The target is an archaeal JAB domain-containing protein, or possibly one domain of it.

Target sequence: MRLNEFIDSVNAAANKFFLRVEILAKTENAVKIRINLSGNIFLQFYYNQESNTSNYVLVGWNRRLYGRDSVGGRWHRHPADNPDEHDTSKDGKREVSPDEFLEEALHVLKAQWK

Starting minibinder sequence: MRRRRFENREDFRKRLEELADEMEEAMKRNGLDSEAAREFLRIVRAKARHFDVRLDRELRRRFWDLMAKTDNAEFIAILIQILGLLQ

The predicted pose of the binder on its target:
Amino acid sequence: MRLNEFIDSVNAAANKFFLRVEILAKTENAVKIRINLSGNIFLQFYYNQESNTSNYVLVGWNRRLYGRDSVGGRWHRHPADNPDEHDTSKDGKREVSPDEFLEEALHVLKAQWK
Amino acid sequence: MRRRRFENREDFRKRLEELADEMEEAMKRNGLDSEAAREFLRIVRAKARHFDVRLDRELRRRFWDLMAKTDNAEFIAILIQILGLLQ
Repeated sequence: MRLNEFIDSVNAAANKFFLRVEILAKTENAVKIRINLSGNIFLQFYYNQESNTSNYVLVGWNRRLYGRDSVGGRWHRHPADNPDEHDTSKDGKREVSPDEFLEEALHVLKAQWK
Repeated sequence: MRRRRFENREDFRKRLEELADEMEEAMKRNGLDSEAAREFLRIVRAKARHFDVRLDRELRRRFWDLMAKTDNAEFIAILIQILGLLQ
């Protein structure tokens, strides 16, 4: 995927949910994008087109709550009930779009909101 | 571009009204138009009109009740954003 196509996909996902996007850093081959939900909750999307490396994270109250990573082209999930775990099950290995990740993150927030 | 982003009461009012409008449209679009949602929306719009940034216990309770009743991601996102503008 080209870097600009990735940026467009994150923008489209954010617009679907009426969220604002902030580009934190951008180089020729990589981008880090933040979507702020509130003062305590944000998502971050990292993509490097050269290495095909992705890191998607939900952060709330200064803690990682959920994540999905691609390292060396292989995906895994950091599940909500144990974010330090590398979930490499079939669903944990599934590639997800920014839109899919954002939807997952919103449901994690609902489930953990007390 | 803006020298005073989030400038005072007008920026708060505008953003909260935008989210209230999006909430109302999401309620209609997703079959979530309930008495509880309408009451929450009425309170939010009143806060926008009066520049009332306070998050009182009653509004927090109504937020939790609405969050508990829905699996709709769009609605969840809007509710969280509304709560995030209040103190």

All structures and binding effects described here were computed, and none was measured.

## Variant 1: E22D

The substitution E22D shortened a glutamate in binder helix 1 that lay against target F18. The result was a predicted loss, and the starting sequence remained the working design. D22 still touched F18, but binder A77 lost target F17 while other contacts formed, leaving no clear cause.

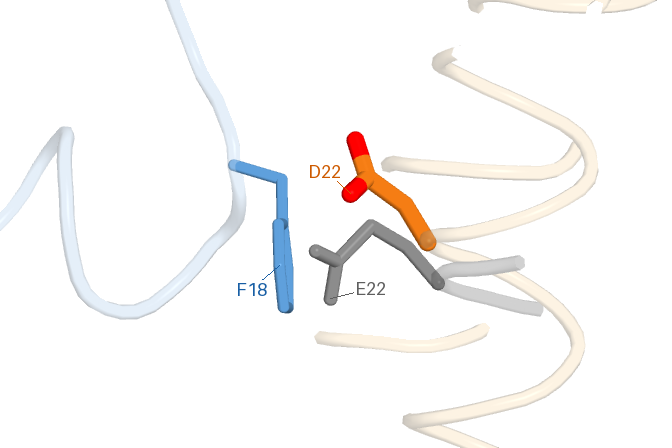
E22D beside target F18, with the old side chain in gray, the new in orange and target residues in blue. Dashes in these pictures mark polar contacts in a single prediction; the text follows the consensus of the predictions, so the two can differ.

## Variant 2: A73L

A73L enlarged an alanine in binder helix 4 that touched target F17 and E103. It brought a predicted gain and entered the working design. Leucine kept both neighbors and also reached target L106 and H107. Its branched, nonpolar side chain probably filled space that alanine had left open, outweighing a few contacts lost nearby.

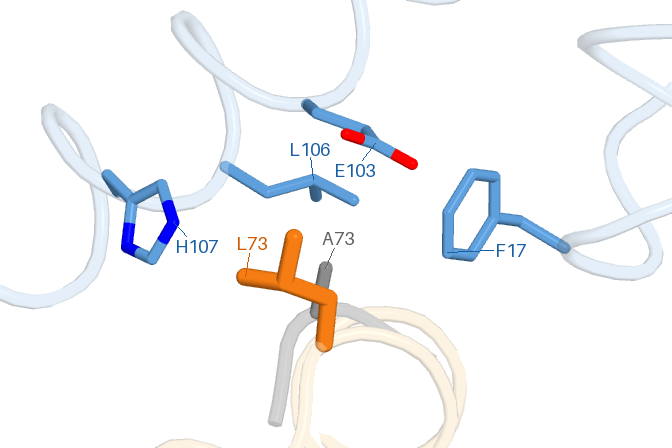
A73L among target F17, E103, L106 and H107.

## Variant 3: R2S and E74Q

R2S replaced a loop residue with no stable target contact, and E74Q neutralized a helix 4 glutamate resting on target F18. A predicted gain followed, and both were kept. Q74 lay against target F17 and hydrogen-bonded to the backbone of target K16. An amide can donate a hydrogen bond where a carboxylate cannot, a plausible explanation, although neither substitution was tested alone.

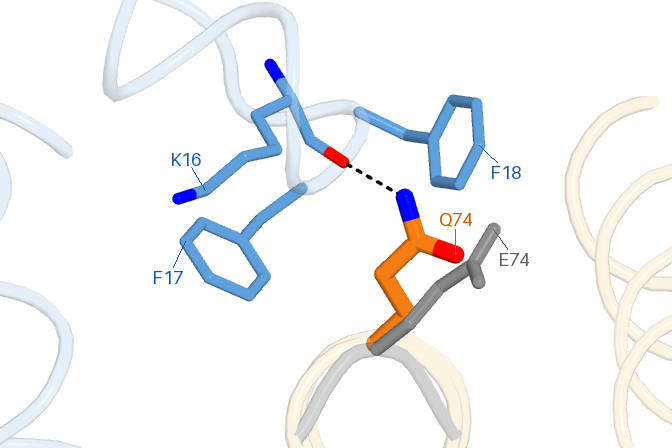
E74Q with target K16, F17 and F18.

## Variant 4: S2G, F63L, W64E and L83K

Binder F63 in helix 3 and L83 in helix 4 had touched target W113, while binder W64 had met target K114. F63L, W64E and L83K, together with S2G away from the interface, produced a large predicted loss and were discarded. The binder docked differently, with L63, E64 and K83 all against W113. Trading so much nonpolar surface for charge may have destabilized the earlier arrangement.

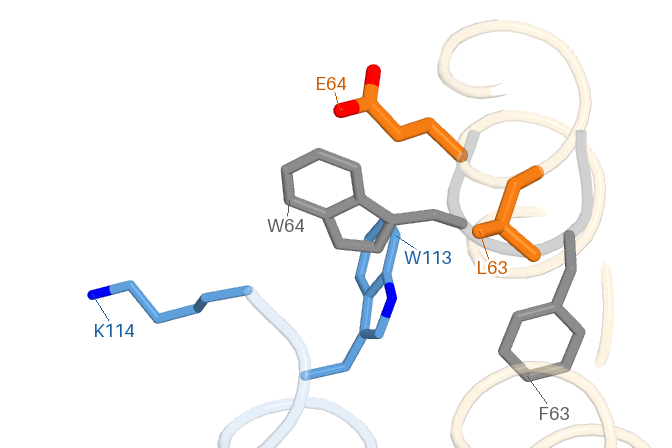
W64E and F63L near target W113 and K114.

## Variant 5: S2K, E22D, R29N and Q81M

Q81M replaced a helix 4 glutamine that hydrogen-bonded to the backbone of target F17 and touched target L19 and L37. It came with S2K, E22D and R29N, the last two at positions touching or grazing target F18. The set was dropped after a predicted loss. Methionine kept the leucine contacts but could not supply the hydrogen bond, and binder R15 lost its bond to the F18 backbone. Either may have contributed.

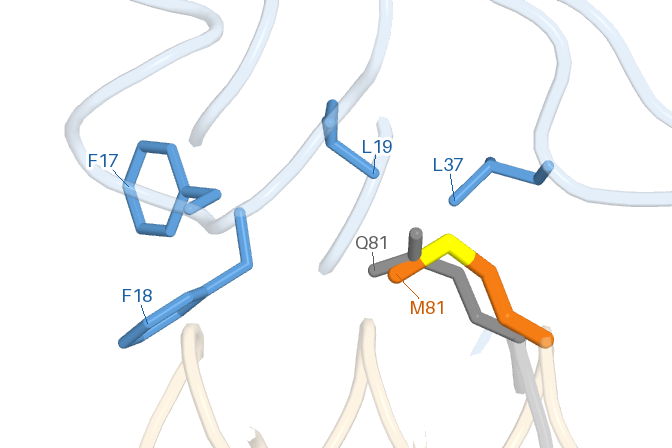
Q81M with target F17, F18, L19 and L37.

## Variant 6: L83R

L83R put a charge in place of the leucine lying on target W113. This gave a predicted loss, so leucine stayed. R83 still met W113, but the binder adopted another orientation, which the local contacts did not explain.

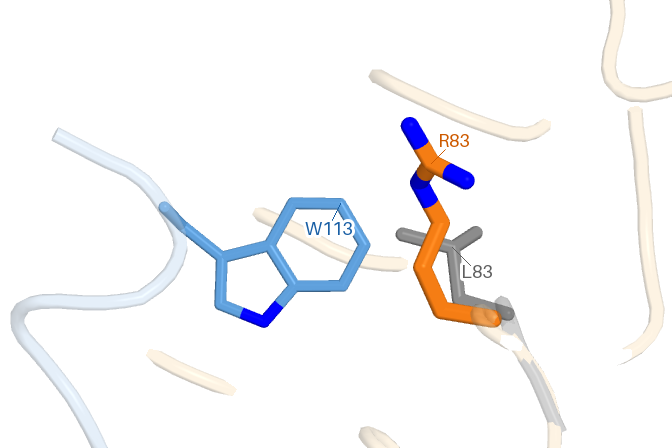
L83R beside target W113, with the two binders superposed.

## Variant 7: E22D

E22D again shortened the glutamate on target F18, now in a binder carrying S2, L73 and Q74. Predicted binding was essentially unchanged, and the substitution was not kept. Binder D22, E25 and Q74 all touched F18, and the hydrogen bond from Q81 moved to that residue's backbone, displacing the one from R15. These exchanges may have balanced out.

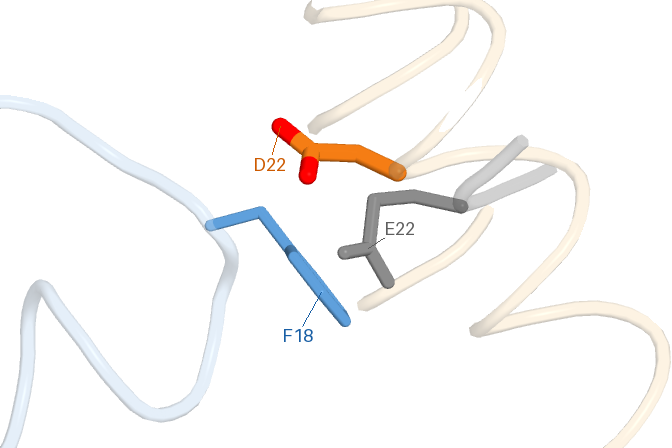
E22D against target F18.

## Variant 8: N30K

N30K altered a helix 1 asparagine that had no lasting contact with the target. With no appreciable predicted change, the working design stood. Lysine made no stable contact either, consistent with a position outside the interface.

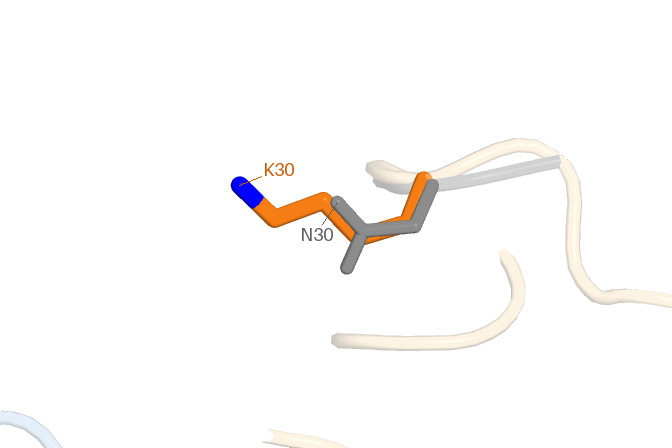
N30K, with no target residue near enough to be drawn.

## Variant 9: E7K, E22D, F63L and L83R

This variant combined E7K, away from the target, with E22D beside target F18 and with F63L and L83R on target W113. It yielded a predicted gain and became the working design. L63 and R83 stayed on W113, and the contacts around F18 rearranged as in variant 7, so contacts did not explain the improvement. L83R alone had caused a predicted loss, suggesting that its effect depended on the accompanying substitutions.

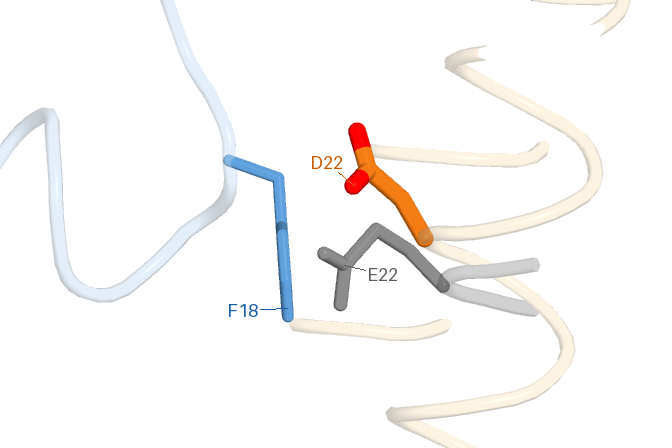
E22D next to target F18.

## Variant 10: Q74V and I80K

Q74V removed the amide bonded to the backbone of target K16, and I80K replaced a helix 4 isoleucine nestled against target L37, L109 and W113. The predicted loss was large, and neither was retained. No reliable complex could be modelled. Burying a charge among nonpolar residues is costly, and the missing hydrogen bond may have compounded that.

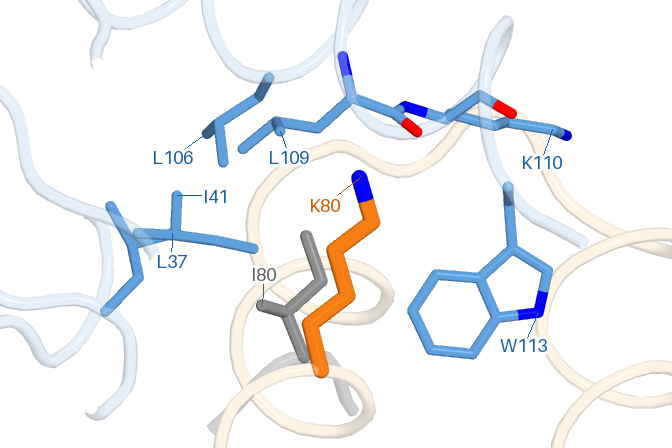
I80K overlaid on the earlier complex, among target L37, I41, L106, L109, K110 and W113.

## Variant 11: Q74E and I80V

At the same positions, Q74E restored the original glutamate and I80V trimmed the isoleucine by one carbon. A large predicted loss ruled the pair out. E74 touched target F17 and F18 without bonding to K16, and V80 met target W113 but no longer L37 or L109. Both the missing bond and the looser fit could have mattered.

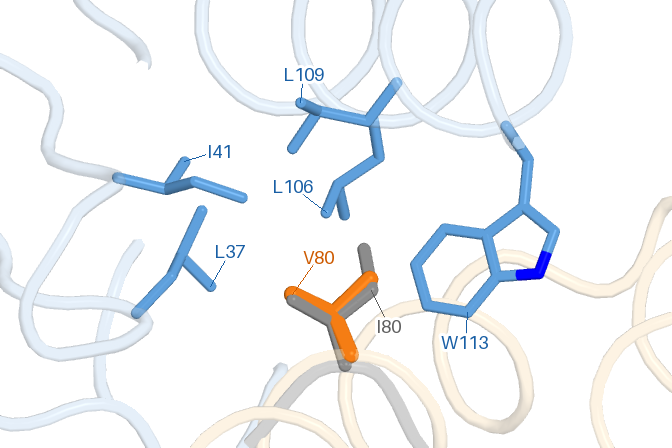
I80V with target L37, I41, L106, L109 and W113.

## Variant 12: M67L, A68K, I80R and R83D

In binder helix 3, M67 had rested on target K110 and W113, and A68 had grazed K110. M67L and A68K were combined with I80R at the nonpolar patch and R83D on W113. The variant showed a predicted loss and was set aside. R80 bonded to the backbone of target L109 but left L37, and the binder shifted, breaking the salt bridge between its E18 and target R20. Arginine may have suited the patch poorly, though its effect was not isolated.

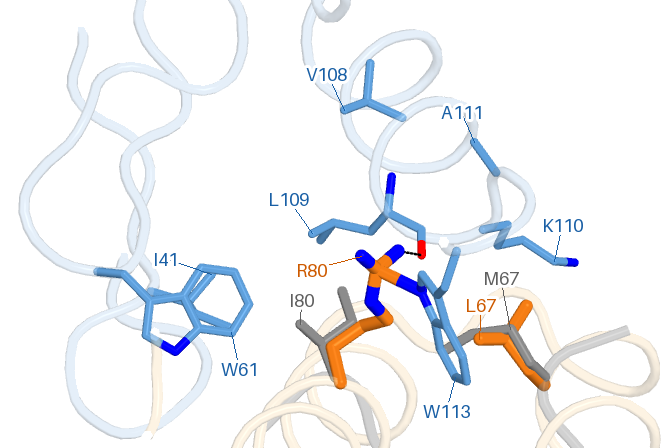
I80R and M67L, with the binders superposed, near target I41, W61, L109, K110 and W113.

## Variant 13: I80F

I80F placed an aromatic ring where isoleucine had met target L37, L109 and W113. Isoleucine was retained, as the outcome was a predicted loss. F80 kept those neighbors and added target I41, so broader contact was not enough. The rigid ring may have fitted less comfortably than the branched chain.

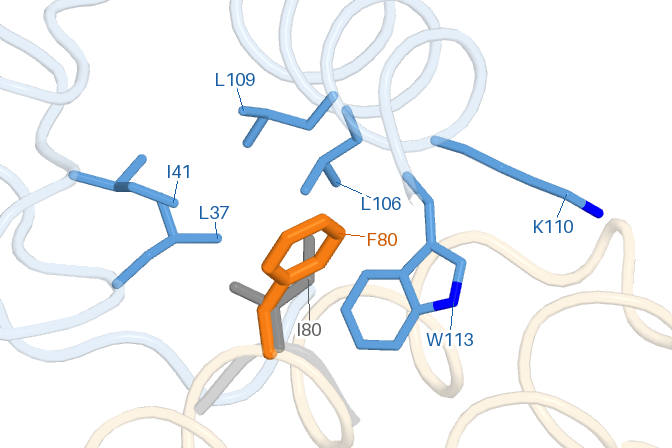
I80F among target L37, I41, L106, L109, K110 and W113.

## Variant 14: E25Q, A68I, A77L and R83V

A77L enlarged a helix 4 alanine on target L106, alongside E25Q, A68I and R83V at positions near target F18, K110 and W113, respectively. Together they led to a predicted loss and were not adopted. L77 reached target F17, but the binder shifted and helix 1 lost contacts with target F18 and R20. Added bulk at position 77 might have wedged the surfaces apart.

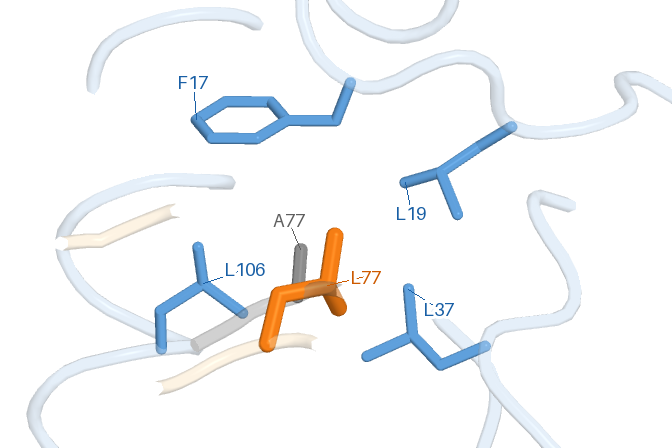
A77L with target F17, L19, L37 and L106.

## Variant 15: R15P

R15P replaced a helix 1 arginine that lay against target R20 despite their like charges. It incurred a large predicted loss, and arginine remained. P15 made no stable target contact, and the binder docked differently. Proline lacks the backbone NH that a helix needs, so distortion probably outweighed any relief of repulsion.

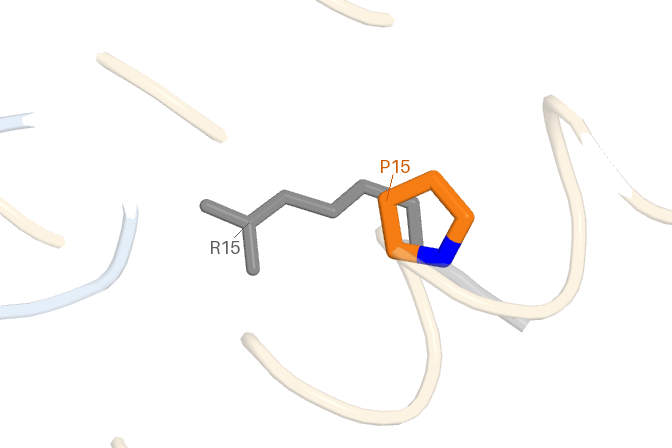
R15P with the binders superposed and no target residue in range.

## Variant 16: A26K and Q81Y

A26K lengthened a helix 1 residue that grazed target F18, while Q81Y replaced the glutamine bonded to the F18 backbone and touching target L19 and L37. The pair was rejected with a large predicted loss. Y81 only brushed target L37 and S38, and K26 met F18 as binder E25 and Q74 lost it. Crowding and the missing hydrogen bond were both plausible causes.

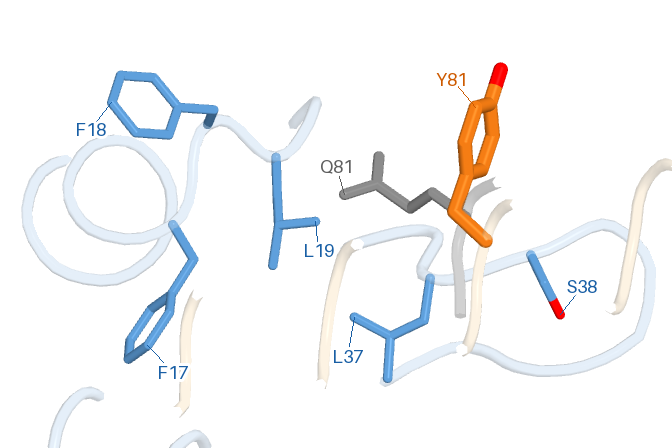
Q81Y near target F17, F18, L19, L37 and S38.

## The resulting design and the target's preferences

Variant 9 was the best overall, carrying R2S, E7K, E22D, F63L, A73L, E74Q and L83R. It showed a large predicted gain over the start and a confidently modelled interface.

Final sequence: MSRRRFKNREDFRKRLEELADDMEEAMKRNGLDSEAAREFLRIVRAKARHFDVRLDRELRRRLWDLMAKTDNLQFIAILIQIRGLLQ

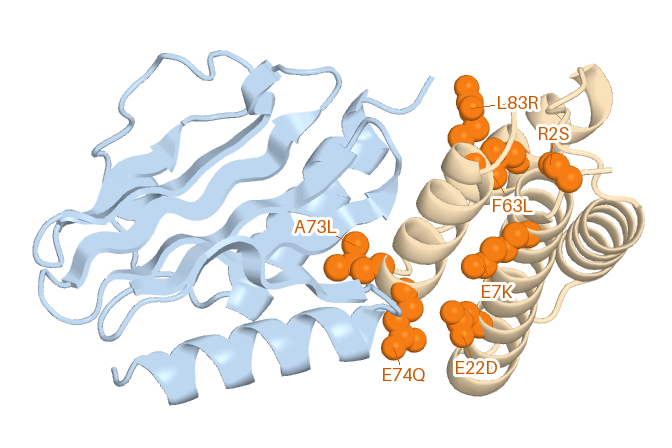
The final complex, with the target pale blue, the binder pale orange and substituted side chains as orange spheres.

The predictions favored an interface centered on binder helix 4, with leucine at 73 against target F17, L106 and H107, and isoleucine at 80 against target L37, L109 and W113. Less certainly, they favored a small residue at 77 and glutamines at 74 and 81, whose amides bonded to the target backbone at K16 and F18. Around this core, binder D22 and E25 flanked target F18, binder L63, M67 and R83 covered target W113, and binder E18 and D71 formed salt bridges with target R20 and K110.

The predictions disfavored proline at binder position 15 and an aromatic ring at 80. Variants that charged or shortened position 80, or removed either glutamine, also brought predicted losses, though always with other substitutions present. On this target, the models preferred side chains that fit closely and satisfied exposed backbone groups over those that merely touched more residues.